Engineer: Which surface of the target does this antibody Fv cover?

Analyst: A patch of strands and loops on a YdhG-like domain-containing protein, along with its N-terminus. Every structure and binding outcome here is computed, not measured.

Engineer: The target sequence is: MAAPTSVEDYLAALPEGSRAALEKLRKTIKAAAPEATETISYQMPAFKDHGRLLVAYAAFKHHCSLFPASGAVIEALGEELRPYFTGKGTIRFHGDKPLPAALVEKVVKARLEENAARSRR

The starting Fv is: VH: EVQLVQSGAEVKKPGESLKISCKGSGYSSEDLVIGWVRQMPGKGLEWMGIIIAEFLFIRYSPSFQGQVTISADKSISTAYLQWSSLKASDTAMYYCARLVSSPSSGVYFQYWGQGTLVTVSS VL: QSVLTQPPSVSGAPGQRVTISCTGSSSYMGAGRDVHWYQQLPGTAPKLLIYGNNKRPSGVPDRFSGSKSGTSASLAITGLQSEDEADYYCQSFDYLELLIVFGGGTKLTVL

Predicted complex (target, then binder):
Amino acid sequence: MAAPTSVEDYLAALPEGSRAALEKLRKTIKAAAPEATETISYQMPAFKDHGRLLVAYAAFKHHCSLFPASGAVIEALGEELRPYFTGKGTIRFHGDKPLPAALVEKVVKARLEENAARSRR
Amino acid sequence: EVQLVQSGAEVKKPGESLKISCKGSGYSSEDLVIGWVRQMPGKGLEWMGIIIAEFLFIRYSPSFQGQVTISADKSISTAYLQWSSLKASDTAMYYCARLVSSPSSGVYFQYWGQGTLVTVSS
Amino acid sequence: QSVLTQPPSVSGAPGQRVTISCTGSSSYMGAGRDVHWYQQLPGTAPKLLIYGNNKRPSGVPDRFSGSKSGTSASLAITGLQSEDEADYYCQSFDYLELLIVFGGGTKLTVL
């Protein structure tokens, strides 16, 4: 399989369970950040907010991940993230248990606020 | 001019901890994307893992998962490789290298640090 | 054994052409996969030599070239010079597992 050049190509190559979970995640991010653009970054789908990384996500062999690109956002959402495997800066979930849309919206909105604050500096 | 400058050579005993560093310059700290590569004496290159600091993403080679810790401090553009308890078999040269990705060219190491020699012996 | 297979050594006389092969399974080397090459001179860090199968970074002489066909990639060196004596590594990337893989390396000797 060729390296993906679009998010659509990336998702089309995934197994059905992971594809469905990431398609849901993608739609939720789009709704929360309608002006963000999509790209492939380091072979993974990413949303960019006026040229800055907003969030990224990917499927792996045994799980999916959302990358909020902010340790502060991960820490601030601490209790809400407890049901998921979290590392330093990643939110892991299984394809059969997609992240709740409300949680994804909180992550995206927090990241938009962080990016806006950086742009004013 | 992208540069990766690694910390100096280390002589350690088995069981000791160690953290070595790789400081980058010549690119945005938001683009700190570093792979670590081991080269045992007289042997080839072995990929240990990568960190994409912007994503807060770490991927380890299966051979090194649980054996080392990769981390970064974006504020000083520095990546780290760390052992909690060194073994004699950890004696090797360790390189950091900057990972680049593009749809047309793939994923590769464009710039390399000078290496950090770690010697672990009784 | 490395996932990517290279001959352990190759040799050639000054002025000659040599090739170094790199082969592997279709997951690493199949259609759409990119292969990269590094040169490691004795006692030095590796240096990017070829990327994206056949592209040269600035500063690499055009006597170094890369190609890929099927699950096989090749590094060619023409006009062989004594300073080309080094170890050469191929590298690929598994997009499904996000794994980087090096070949076992090839020692080039200039006779």

H: and L: mark the binder's heavy and light chains, each numbered sequentially; target residues have no prefix. What does H:E54→I do in CDR-H2, where the glutamate lies against L53?

Analyst: Predicted binding is about the same, so the start remains the reference, our running best. Isoleucine also meets L53, suggesting that this contact needs no charge.

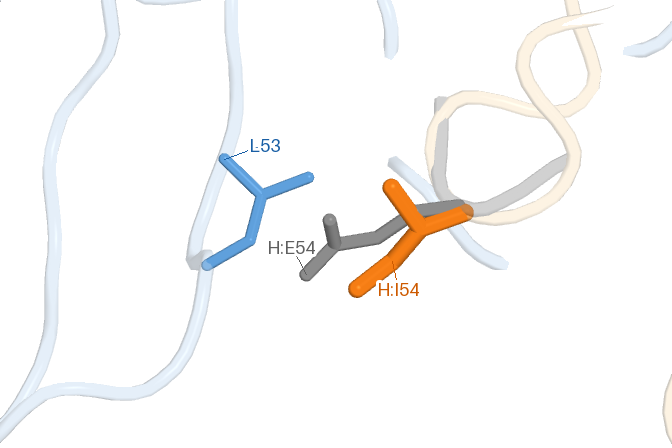
H:E54→I beside L53, with the old side chain gray, the new one orange and target residues blue. Only one of the repeated predictions is pictured each time, with dashes for its possible hydrogen bonds; only those that persist from model to model count as bonds in the text.

Engineer: And H:G106→L, at a CDR-H3 glycine that grazes Q43?

Analyst: It outperforms the start in silico and becomes the reference. Leucine still only brushes Q43, but H:F55 gains contact with Y42, so the benefit may be indirect.

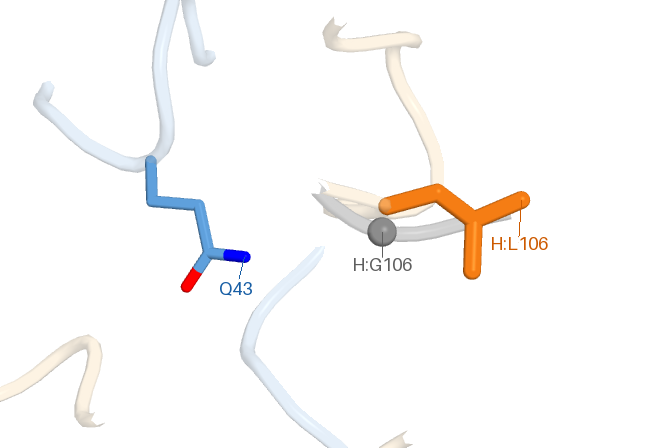
H:G106→L near Q43.

Engineer: Take H:E54→Y + H:F55→K + L:A31→Y. The glutamate touches L53, the phenylalanine nestles among Y42, M44, L53 and A56, and the CDR-L1 alanine skims M1.

Analyst: This mutant is predicted to bind far worse, with no reliable placement on the target. Putting a charge in the phenylalanine's hydrophobic site is a plausible cause, though the mutations aren't separated.

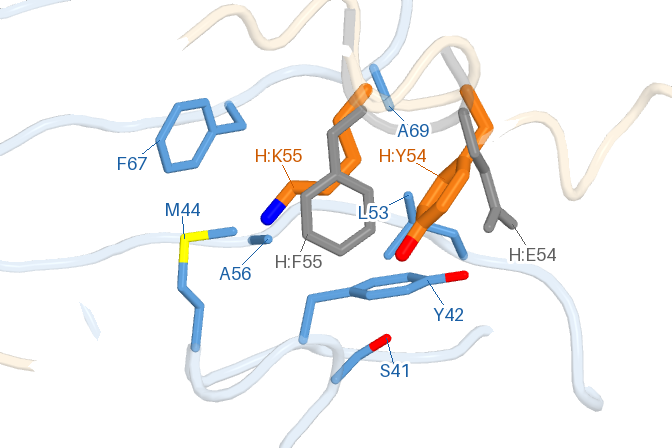
H:F55→K and H:E54→Y overlaid on the reference pose, near Y42, M44, L53 and A56.

Engineer: What about H:E54→K + H:L56→G + L:E97→D? The original residues contact, respectively, L53, the loop residues A69, S70 and G89, and K61.

Analyst: It underperforms badly in silico. The pose is too uncertain to read contacts from; losing the leucine's bulk and loosening CDR-H2 might contribute.

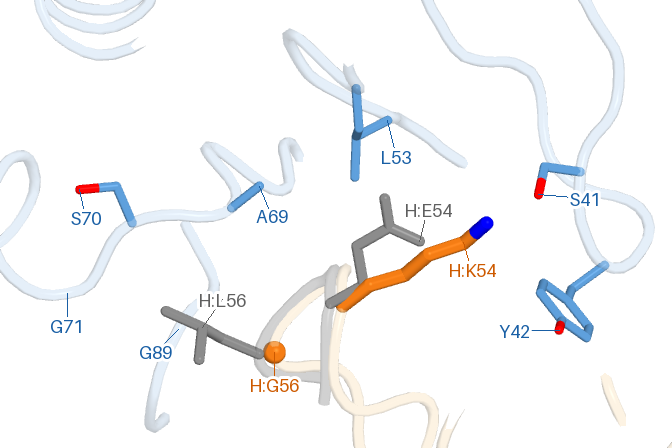
H:L56→G and H:E54→K with L53, A69, S70 and G89.

Engineer: Consider H:V33→A + H:F57→L + H:P103→G, one in each heavy CDR. Valine rests on Y42, phenylalanine on F60 and F67, and proline just reaches T5.

Analyst: The combination is computed to be highly favorable and is the new reference. Alanine keeps Y42, leucine grazes M44 and F67, and glycine has no stable contact. Elsewhere, H:L99 reaches Y42, while H:S105 meets I40 and forms a backbone-to-backbone hydrogen bond with Q43. Perhaps the smaller residues let CDR-H3 settle differently, but none can be credited alone.

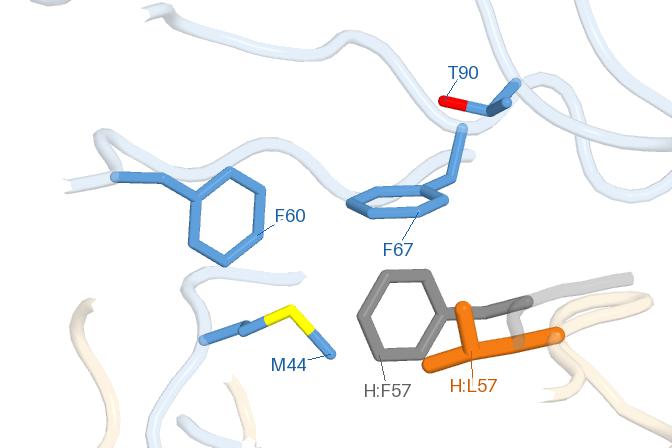
H:F57→L among M44, F60, F67 and T90.

Engineer: How does H:S101→T + H:S105→G + L:F93→I fare? H:S101 brushes Y42, H:S105 engages P4, I40 and Q43, and L:F93 in CDR-L3 leans on Q43.

Analyst: It is less likely to bind, by the model. In a shifted pose, threonine contacts S41 and hydrogen-bonds to Y42's backbone. Glycine bonds to Q43 but loses P4 and I40, and isoleucine hardly reaches Q43. Those losses seem to outweigh the gains.

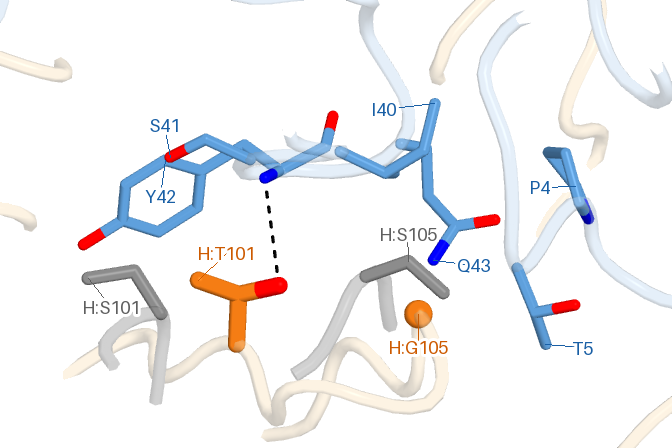
H:S105→G and H:S101→T with P4, I40, S41, Y42 and Q43.

Engineer: And L:A31→E alone, where alanine skims M1?

Analyst: It is predicted to bind much worse. Glutamate lies against M1, but the pose moves, breaking the backbone bond between L:G32 and M1, and H:S105 loses I40 and its backbone pairing with Q43. The larger, charged residue apparently fits poorly beside the N-terminus.

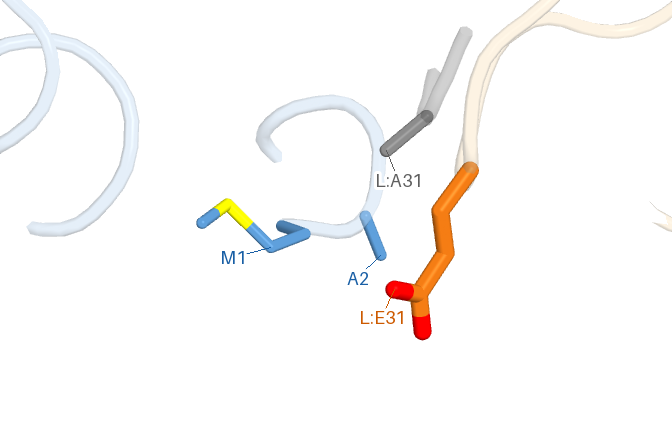
L:A31→E near M1 and A2, with the old binder overlaid on the new pose.

Engineer: What of H:I52→M + H:V107→L + L:L98→K? Both heavy residues sit against Y42, and the CDR-L3 leucine against F60.

Analyst: That is computed to be strongly unfavorable. Each position keeps its partner, with H:L107 adding Q43 and L:K98 adding M44, yet the same H:S105 and L:G32 contacts disappear. Reshaped packing may displace the neighboring loops.

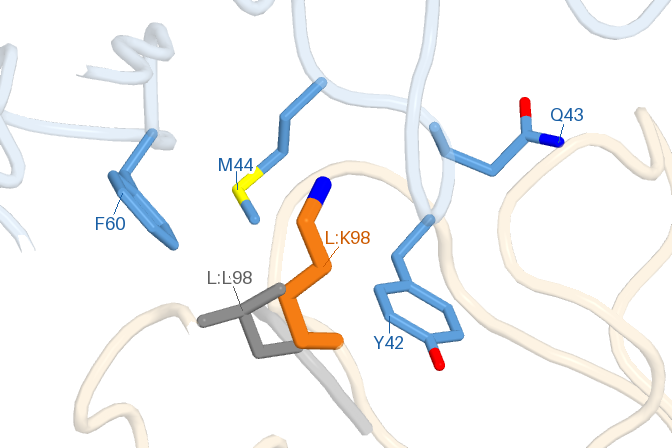
L:L98→K with Y42, Q43, M44 and F60.

Engineer: Now H:L56→D + H:L57→F + H:L106→G. The first leucine covers A69, S70 and G89, the second grazes M44 and F67, and the third brushes A3.

Analyst: It underperforms by a wide margin in silico. Aspartate meets P68 and G89, phenylalanine rests on F67, and glycine skims Q43. The pose shifts, and H:S105 again loses I40 and the Q43 pairing, possibly because glycine loosens CDR-H3.

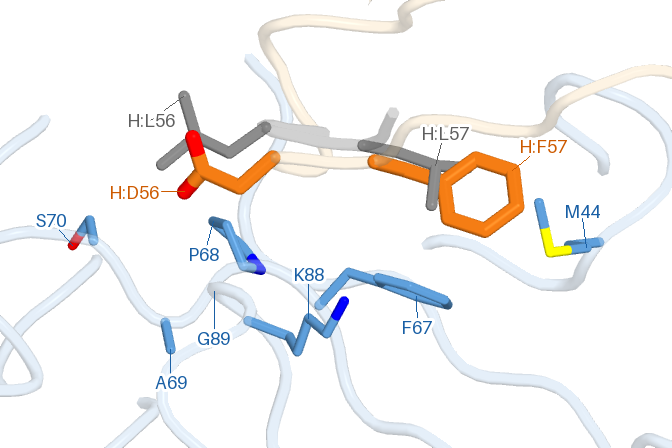
H:L56→D and H:L57→F near F67, P68, A69, S70 and G89.

Engineer: How about H:E54→Y + H:L99→V + L:F93→R, at residues touching L53, Y42 and Q43 respectively?

Analyst: By the model, it is far less likely to bind. All three partners remain and arginine hydrogen-bonds to Q43, but H:S105 loses I40 and the Q43 pairing. Disturbance of CDR-H3 is a likely explanation.

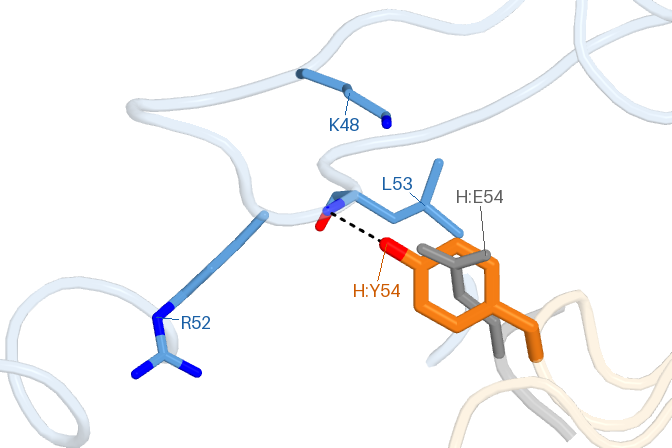
H:E54→Y beside K48, R52 and L53.

Engineer: And L:D34→F? This CDR-L1 aspartate touches A2 and hydrogen-bonds to A3's backbone.

Analyst: The mutant is predicted to bind worse. The ring contacts both alanines but cannot make that hydrogen bond, which probably matters more. L:L96 also loses F60.

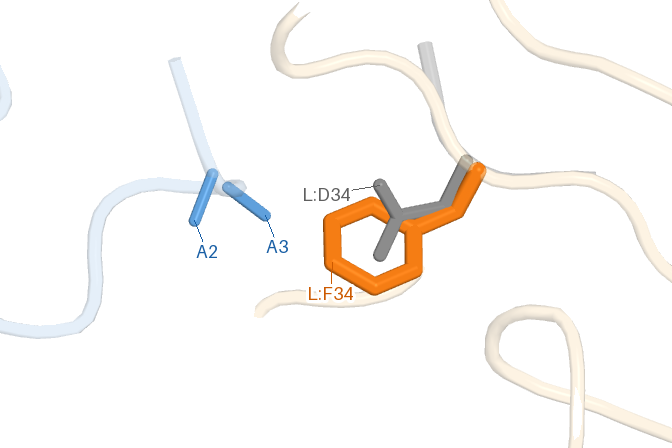
L:D34→F with A2 and A3.

Engineer: What happens with H:V107→N, where the CDR-H3 valine presses on Y42?

Analyst: It is computed to be very unfavorable. Asparagine only grazes Y42 and Q43, the pose shifts, and both H:S105's contact with I40 and H:E30's salt bridge to R118 go. A polar amide seems a poor substitute for valine against the aromatic ring.

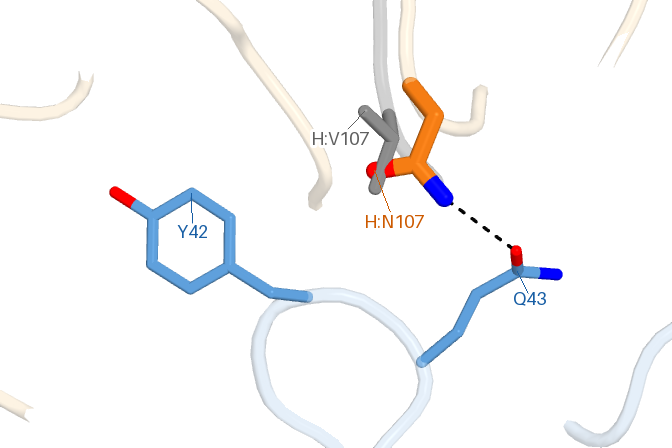
H:V107→N beside Y42 and Q43.

Engineer: Consider H:L56→D + H:L57→F + L:L98→F. Again H:L56 covers A69, S70 and G89, and H:L57 grazes M44 and F67; L:L98 touches F60.

Analyst: This one outperforms the reference in silico and replaces it. H:D56 meets P68, H:F57 rests on F67, L:F98 spans M44 and F60, and H:E54 gains a hydrogen bond to L53's backbone. Aromatic rings plausibly fill this hydrophobic patch better. The same two heavy mutations did poorly alongside H:L106→G, so the accompanying mutation matters.

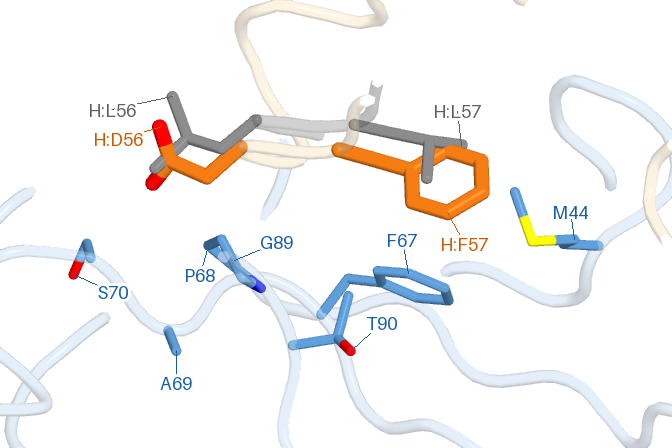
H:L56→D and H:L57→F with M44, F67, P68 and G89.

Engineer: And L:F93→R by itself, replacing the ring against Q43?

Analyst: It is predicted to bind worse. Arginine keeps the contact and adds a hydrogen bond, but H:S105 loses I40 and L:D34 loses A2 and A3. The long, charged side chain may unsettle its neighbors.

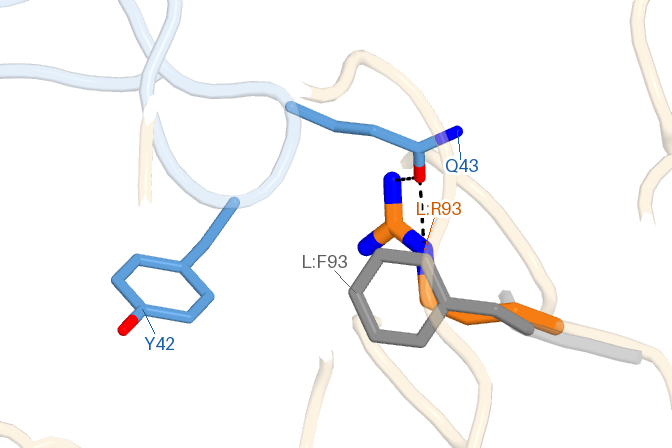
L:F93→R near Y42 and Q43.

Engineer: Which design is best overall?

Analyst: The one carrying H:V33→A + H:L56→D + H:P103→G + H:G106→L + L:L98→F, with H:F57 restored. It is predicted to bind far better than the start, with a confidently modelled interface.

Its sequence is: VH: EVQLVQSGAEVKKPGESLKISCKGSGYSSEDLAIGWVRQMPGKGLEWMGIIIAEFDFIRYSPSFQGQVTISADKSISTAYLQWSSLKASDTAMYYCARLVSSGSSLVYFQYWGQGTLVTVSS VL: QSVLTQPPSVSGAPGQRVTISCTGSSSYMGAGRDVHWYQQLPGTAPKLLIYGNNKRPSGVPDRFSGSKSGTSASLAITGLQSEDEADYYCQSFDYLEFLIVFGGGTKLTVL

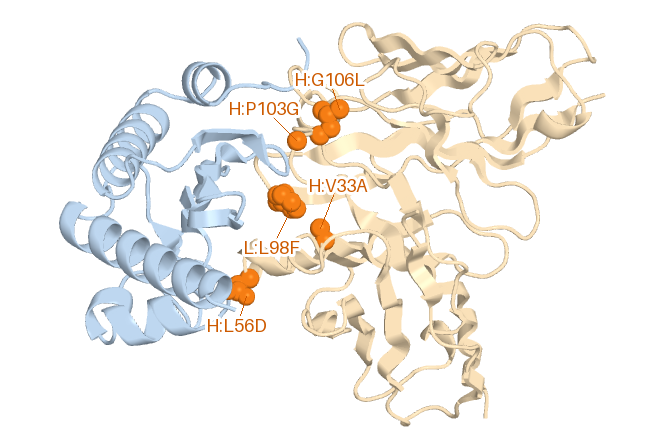
The final complex, with the target pale blue, the binder pale orange and side chains that differ from the start as orange spheres.

Engineer: So what does this target want from a binder?

Analyst: The predictions favor nonpolar side chains around Y42, supplied by H:A33, H:I52, H:L99 and H:V107. They favor aromatic rings at H:F55, H:F57 and L:F98 over the patch formed by M44, L53, F60 and F67, and at L:F93 against Q43. Hydrogen bonds to the target's backbone complete the fit: H:S105 to Q43, L:G32 to M1, and the L:D34 carboxylate to A3.

They disfavor asparagine at H:107, glutamate at L:31, phenylalanine at L:34, arginine at L:93 and, less certainly, lysine at H:55. Above all, they argue against gaining a local contact at the price of pulling H:S105 away from I40.